Fitting a nanobody to a bacterial oxidase-like protein

A leucine sits at the end of a mostly nonpolar loop, directly after another leucine and two residues short of an arginine. It is our landmark on the target, a bacterial protein containing a putative pyridoxamine 5'-phosphate oxidase domain.

The target sequence is: MASPSDRFRQIISYALVTGRDAHGKPTLGAVTSARARVQPSRRLIRDAGGNEHLASHVIYTDAPLTLLHRLWLPGEDTSDFNRARRPVAVDELVDGAGMVRFRKVWL

The binder is a nanobody (VHH) of 122 residues, which starts as: EVQLVESGGRLVRTGGSLRLSCAASGRTFSIQEMGWFRQAPGKEREVVAAIQWYSPITWHADFVKGRFTISRDNAKNTVYLQMNSLKPEDTAVYYCAAVALPEDSDELEDYWGQGTQVTVSS

This is the structural model for those sequences.
Amino acid sequence: MASPSDRFRQIISYALVTGRDAHGKPTLGAVTSARARVQPSRRLIRDAGGNEHLASHVIYTDAPLTLLHRLWLPGEDTSDFNRARRPVAVDELVDGAGMVRFRKVWL
Amino acid sequence: EVQLVESGGRLVRTGGSLRLSCAASGRTFSIQEMGWFRQAPGKEREVVAAIQWYSPITWHADFVKGRFTISRDNAKNTVYLQMNSLKPEDTAVYYCAAVALPEDSDELEDYWGQGTQVTVSS
Repeated sequence: MASPSDRFRQIISYALVTGRDAHGKPTLGAVTSARARVQPSRRLIRDAGGNEHLASHVIYTDAPLTLLHRLWLPGEDTSDFNRARRPVAVDELVDGAGMVRFRKVWL
Repeated sequence: EVQLVESGGRLVRTGGSLRLSCAASGRTFSIQEMGWFRQAPGKEREVVAAIQWYSPITWHADFVKGRFTISRDNAKNTVYLQMNSLKPEDTAVYYCAAVALPEDSDELEDYWGQGTQVTVSS
């Protein structure tokens, strides 16, 4: 039986927000790469605060993404911190056998 | 102004347990997610665990799986980290962080605490 990670054929990059600079802008830690499946989306997603967002992408990955992370889509320039994206929502999923945990990340 | 204050870090022996607490206070805000992070000397800060504020979803790093458990008390705006089976490699400053929406804002903001030291001796 193929594992969910066999479907993660693209590479995303992500970094943890580590604080704020003197101007209040987030600072980022080291950039890490991970395998993922990235799909376009036009779905309205409600965040935990009740605000609606029109999601541009949904991402499946086993990378340890939280709302405190920022990420770049495949092929984006990771030196461009202004283009790093904050996840709107992150769900934890388990495969049909209950064996493998992974993340569903909305952008 | 939103402030996060960690407490509970101390020196413990290998195999011991600790419970860390982090309370959010200040002006009115809506917490979306809170988490625990740690930073050992000379290393990058890393996520330990995170918890969504209005759903049962939690996340734990692989290196703490089965040993640490994140939980929350929404009435107190407080997140906890129960740390069991502690090892010397768990020695670090543990930081609390939150993603929240301040009362008069339509943008989520990130907040960090000052950190609490956990030292695990042989």

Numbering runs sequentially along each chain, without an antibody scheme. The structures and the effects on binding come from a prediction model, so treat them as plausible estimates that nobody has measured. Each mutant is compared with the parent, meaning the best design so far.

We begin with Y54K in CDR2. The starting design cannot be placed reliably on the target, so the tyrosine has no contacts we can trust. Computed binding goes up, and this mutant becomes the parent. K54 only grazes target A48 and G49, too little to explain the gain, though a flexible chain may be easier to accommodate there than a ring.

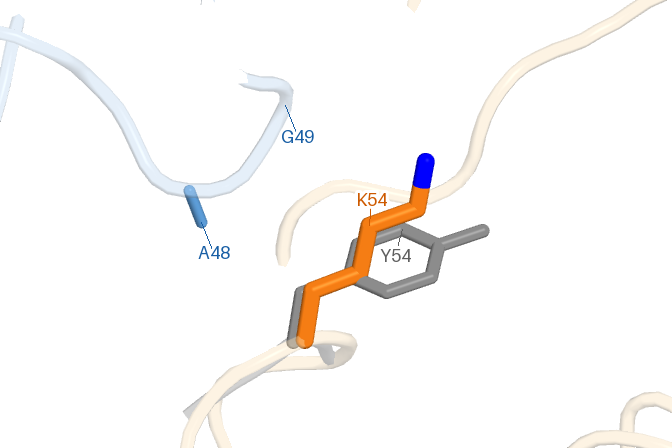
Y54K beside target A48 and G49, with the old side chain in gray, the new one in orange and target residues in blue. Here and below, any dashes link polar atoms that lie close in one sampled model; only those that persist from model to model count as bonds in the text.

Next, Q52S in CDR2 comes with A97F in CDR3. In the parent, Q52 hydrogen bonds to the backbone of target V90, and A97 lightly touches target L68. Computed binding goes down sharply, and the model no longer settles on a pose. Serine may be too short for the bond, or phenylalanine too large for the space; the pair does not tell us which.

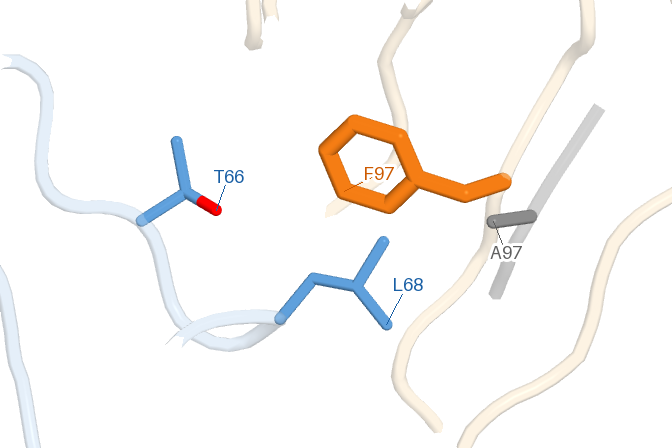
A97F near target T66 and L68.

E33W replaces a CDR1 glutamate that rests against target L67. Here computed binding goes down. The tryptophan still meets L67, and binder W112 gains contact with target L16, but binder Q52 loses its bond to target V90. The large ring probably shifts the nanobody at the expense of a contact in another loop.

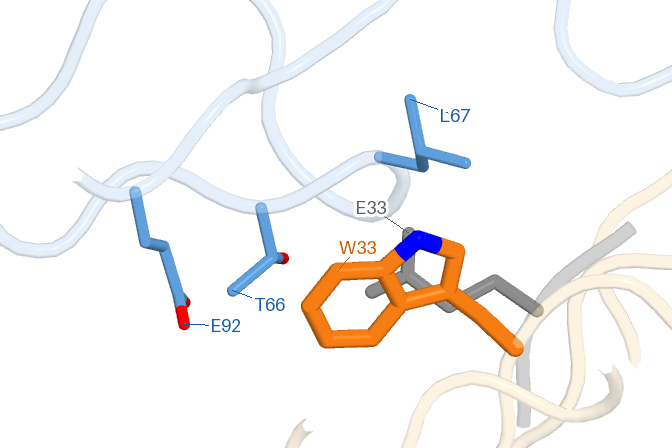
E33W with target T66, L67 and E92.

A97V and V99I each enlarge a CDR3 side chain. A97 brushes target L68, while V99 lies against both target L67 and L68. Together they send computed binding far down, leaving no dependable pose. Crowding at the leucine pair is a reasonable guess, but neither change can be blamed alone.

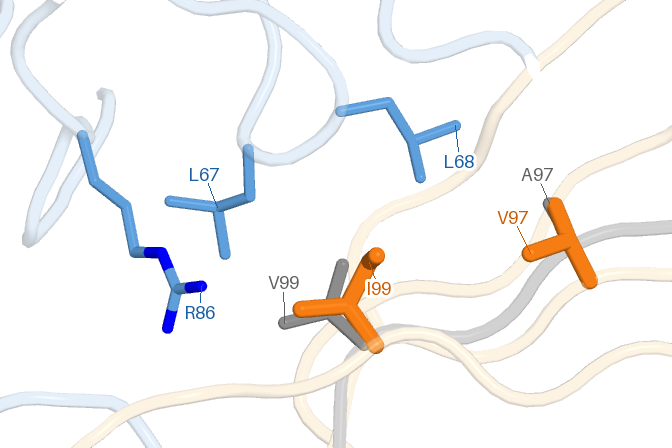
V99I and A97V with target L67, L68 and R86.

Now consider D110I. This CDR3 aspartate touches target V17 and L68 and forms salt bridges with target R70 and R86. Computed binding goes down. Isoleucine keeps the nonpolar contacts but cannot pair with the arginines, which is the likely cost. Elsewhere, binder Q32 trades a hydrogen bond to the backbone of target G49 for one to target D47.

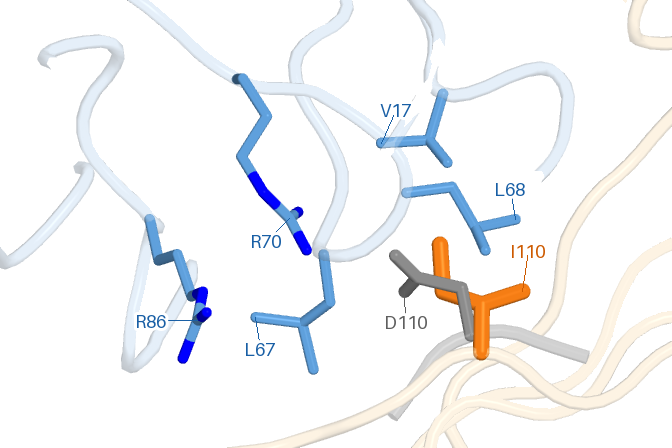
D110I among target V17, L67, L68, R70 and R86.

In CDR2, W59L changes a tryptophan that lies against target P64 and R103. Computed binding goes up by a large margin, and the new parent carries both Y54K and W59L. Leucine keeps the same partners, while binder E33 now reaches target T66. The smaller side chain may let the nanobody settle closer to the target loop without giving up nonpolar contact.

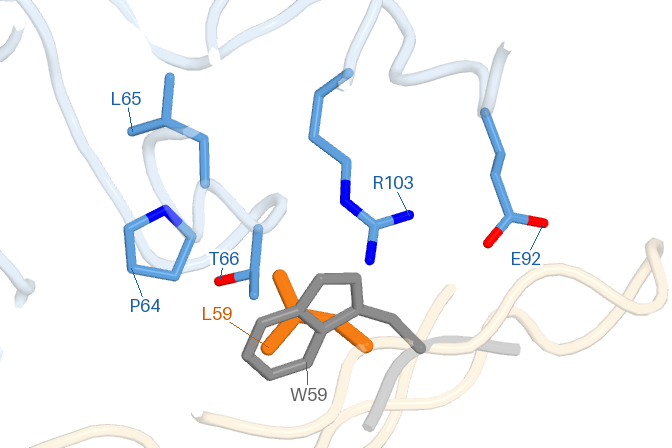
W59L with target P64, L65, T66, E92 and R103.

The next mutant combines I57V and V99W. Binder I57 leans on target D91 and E92, and V99 on the target's leucine pair. The result is a steep fall in computed binding, with no reliable placement of the nanobody. Tryptophan's bulk is the more obvious suspect, although the shortening at 57 is not tested separately.

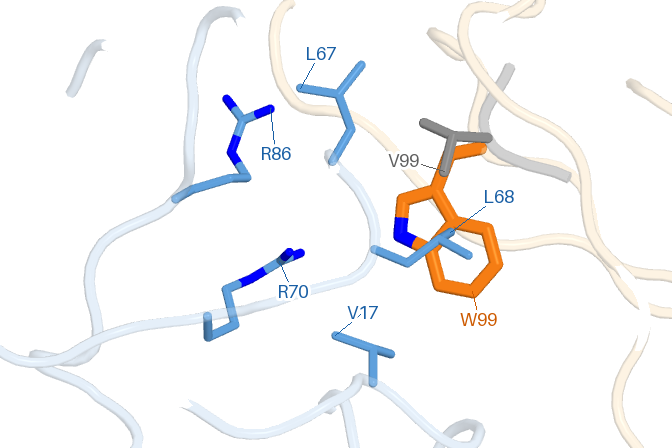
V99W with target V17, L67, L68, R70 and R86.

Q32K puts a positive charge in CDR1, where the glutamine touches target A48. Computed binding stays about level, so the parent stands. The lysine contacts target A48 and G49 and hydrogen bonds to the A48 backbone. An extra hydrogen bond need not bring a net gain, perhaps because its partners must give up bonds to water.

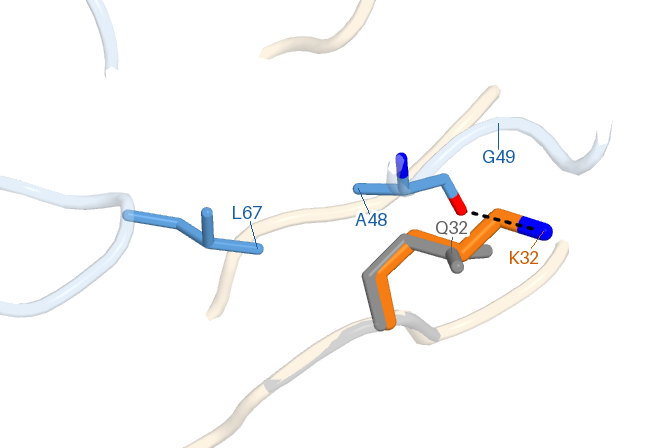
Q32K near target A48, G49 and L67.

L101N makes a CDR3 residue polar at a position with no consistent target contact. Computed binding hardly moves, and the change is not kept. Asparagine finds no lasting partner either, which probably explains the indifference. Elsewhere, binder W112 gains contact with target L68 as binder I57 loses it with target E92.

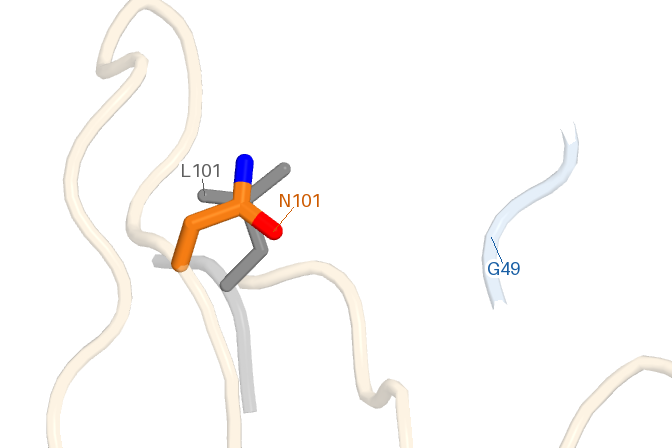
L101N with target G49.

L108D alters a CDR3 leucine whose side chain rests on target R86 and whose backbone hydrogen bonds to it. Computed binding goes far down. Yet the aspartate still touches R86 and forms a salt bridge with it. The backbone bond disappears, target R20 switches its salt bridge from binder E109 to D110, and binder Q32 picks up target G49. One more acid in this acidic stretch seems to rearrange the existing pairings, costing more than the new bridge returns.

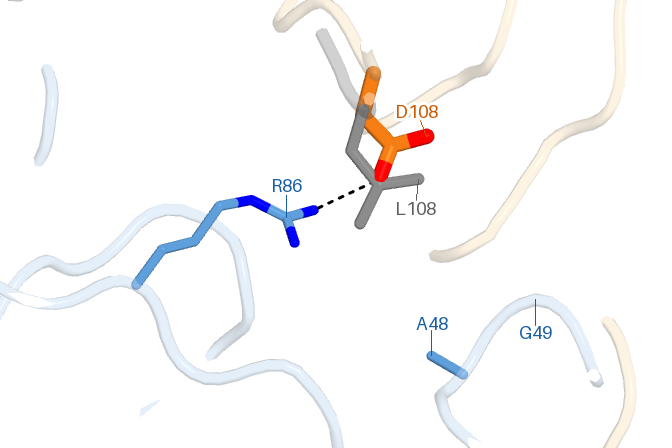
L108D with target R86, A48 and G49.

A97V returns, now with V99F. In this parent, A97 sits against target L68 and V99 against target L67 and L68. Down goes computed binding, by a wide margin, and the pose becomes uncertain. Both changes add volume, so we again suspect a lack of room without knowing which matters more.

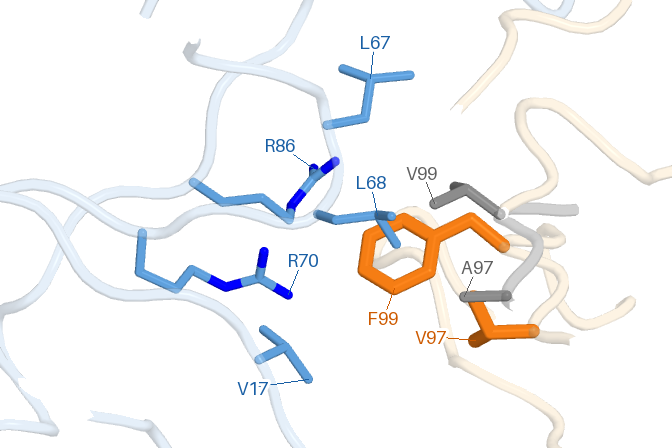
V99F and A97V with target V17, L67, L68, R70 and R86.

L101T offers a small, branched, polar residue in place of the leucine that has no regular partner on the target. Computed binding is essentially unchanged, and we keep the parent. Threonine also makes no lasting contact, suggesting that this side chain lies outside the working interface.

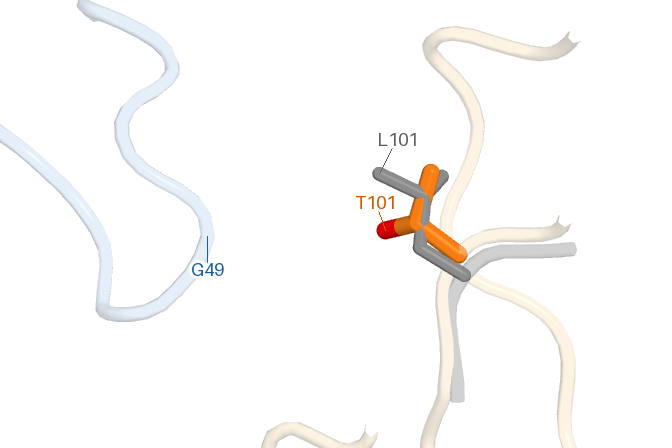
L101T with target G49.

V99I is now paired with D106N. Binder V99 touches the target's leucine pair, whereas D106, also in CDR3, has no stable contact with the target. Computed binding drops a long way. I99 still meets both leucines and binder K54 gains contact with target A48, but binder D110 comes away from target L68. The extra carbon may displace its neighbors, though losing the charge at 106 could also disturb the loop.

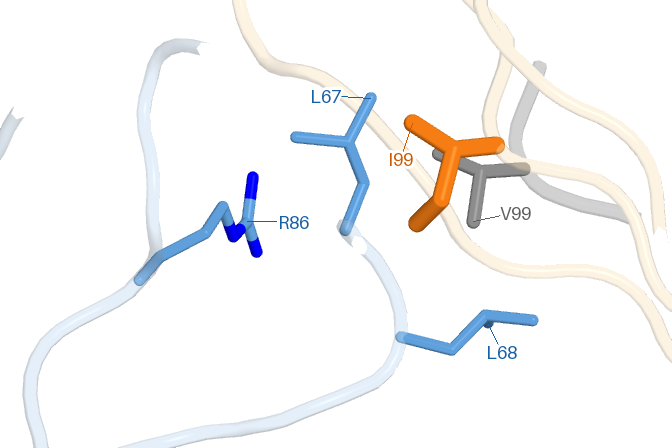
V99I with target L67, L68 and R86.

E109D shortens the CDR3 glutamate that forms a salt bridge with target R20. Computed binding holds about steady, and the parent is retained. Aspartate makes the same bridge, so the pairing appears to tolerate either length of acid.

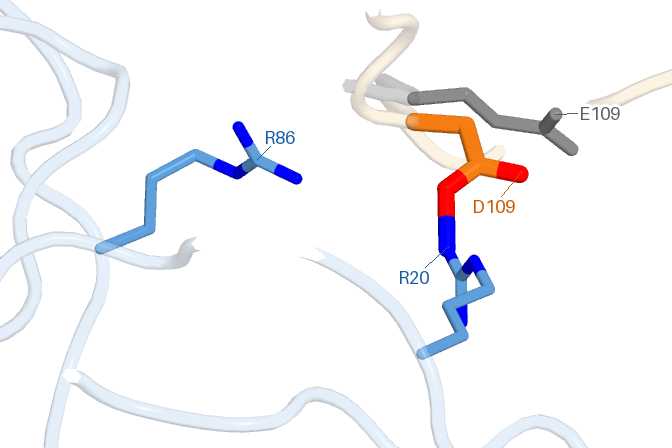
E109D near target R20 and R86.

Next come Q32K and I57G together. The glutamine touches target A48, and the isoleucine lies against target D91 and E92. Computed binding goes up, and both changes join the parent. K32 hydrogen bonds to target N51, while G57 has no persistent contact. Binder V47 and A50 now meet target T66, and binder Q52 meets target A48. Since Q32K alone makes little difference, removing the side chain at 57 probably allows a closer fit, either by itself or in concert with the lysine.

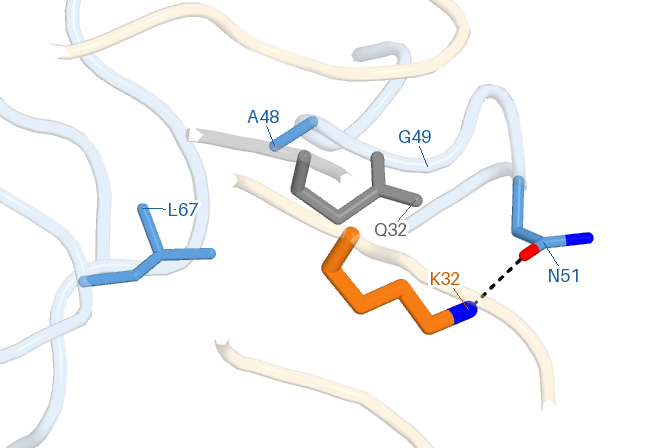
Q32K with target A48, G49, N51 and L67.

S55D places an acid in CDR2, where the serine rests against target A48. This takes computed binding far down. D55 has no steady partner, binder W53 and K54 lose their backbone hydrogen bonds to the A48 backbone, and binder K32 loses its bond to target N51. Binder W112 does gain contact with target V17. Repulsion from nearby target D47, or simply the larger side chain, may push CDR2 away.

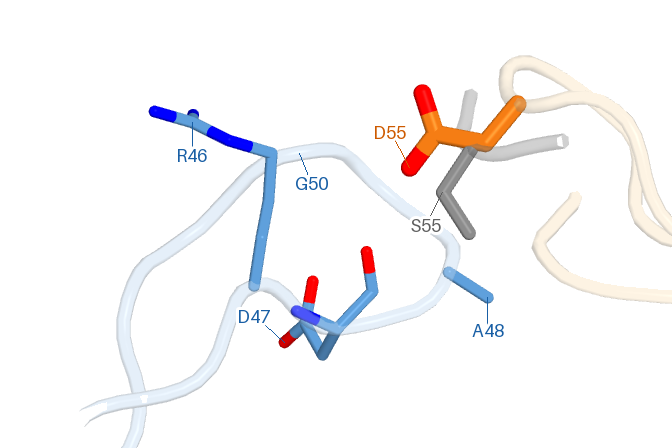
S55D beside target R46, D47, A48 and G50.

V99L changes only the valine that spans target L67 and L68. Computed binding falls steeply. The new leucine touches target L67 and R86 instead, binder W112 loses target L68, and the bond from binder K32 to target N51 goes too. With position 99 isolated, we can infer that shape matters here beyond hydrophobicity, which fits the paired mutants carrying isoleucine, phenylalanine or tryptophan.

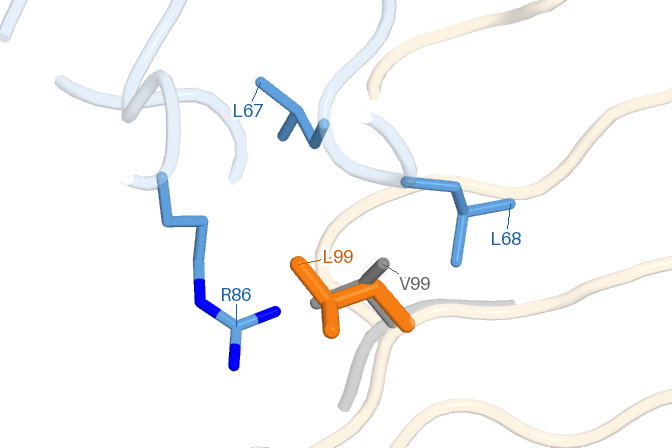
V99L with target L67, L68 and R86.

K54D reverses a charge while L59W restores the starting tryptophan. K54 touches target G49 and bonds backbone to backbone with target A48; L59 contacts target P64, E92 and R103. Computed binding goes down heavily. D54 loses its hold on the target, and W59 keeps only P64 and R103. Binder K32 and E44 lose hydrogen bonds and binder E33 leaves target T66, despite new contacts elsewhere with target A48 and V17. Both changes may contribute: one puts an acid near target D47, and the other undoes an earlier gain.

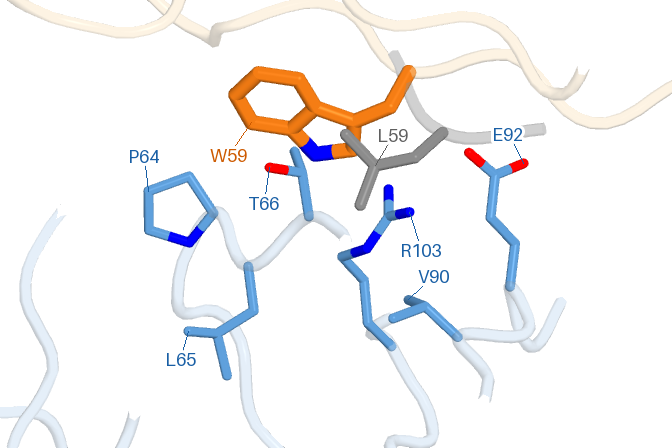
L59W with target P64, T66, V90, E92 and R103.

L59W is also tried with L108P. L59 lies against target P64, E92 and R103, and L108 holds target R86 through both side chain and backbone. Computed binding shows a large drop. W59 only skims the leucine's partners, and P108 keeps the backbone bond but loses the side-chain contact. Binder E33 and V47 leave target T66, and V47 also leaves target H69. New contacts, including a salt bridge from binder K32 to target D47, do not compensate. Tryptophan may again hold the binder off T66, although proline's share is unknown.

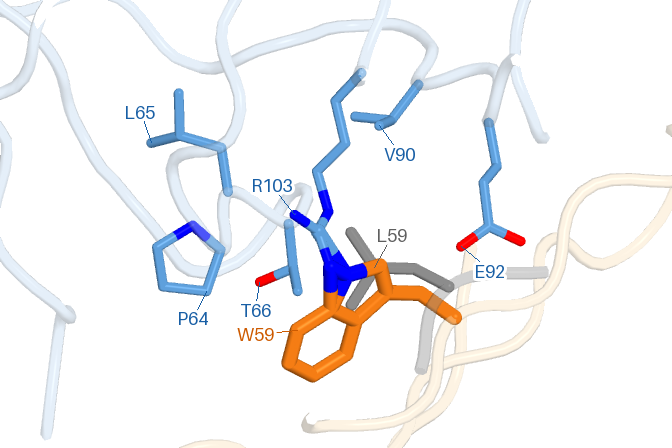
L59W among target P64, L65, T66, E92 and R103.

The best design carries Q32K, Y54K, I57G and W59L. Its computed binding is far above that of the start, and its interface is predicted with confidence.

Its sequence is: EVQLVESGGRLVRTGGSLRLSCAASGRTFSIKEMGWFRQAPGKEREVVAAIQWKSPGTLHADFVKGRFTISRDNAKNTVYLQMNSLKPEDTAVYYCAAVALPEDSDELEDYWGQGTQVTVSS

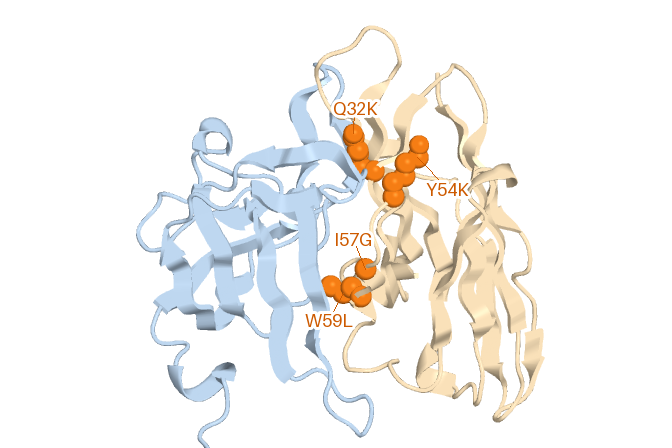
The whole final complex, with the target in pale blue, the binder in pale orange and side chains that differ from the start as orange spheres.

What does this target want from a binder? At target L67 and L68, the predictions favor compact nonpolar side chains: valine at binder 99 and probably alanine at 97, though 97 is never changed alone. Every mutant that enlarges either fares much worse. Binder E33 suits this loop better than tryptophan, and the untested framework aromatics F37 and W112 cover target L16 and L68.

At the target's arginines, the predictions favor aspartate at binder 110 for R70 and R86, either acid at 109 for R20, and leucine at 108 against R86, where another acid is best avoided. Binder 101 tolerates both polar replacements tried.

In CDR2, they favor less bulk: leucine over tryptophan at 59, and glycine at 57 together with lysine at CDR1 position 32. Near target D47 and A48, they favor lysine at binder 54 and serine at 55, with the backbone hydrogen bonds intact and no added negative charge.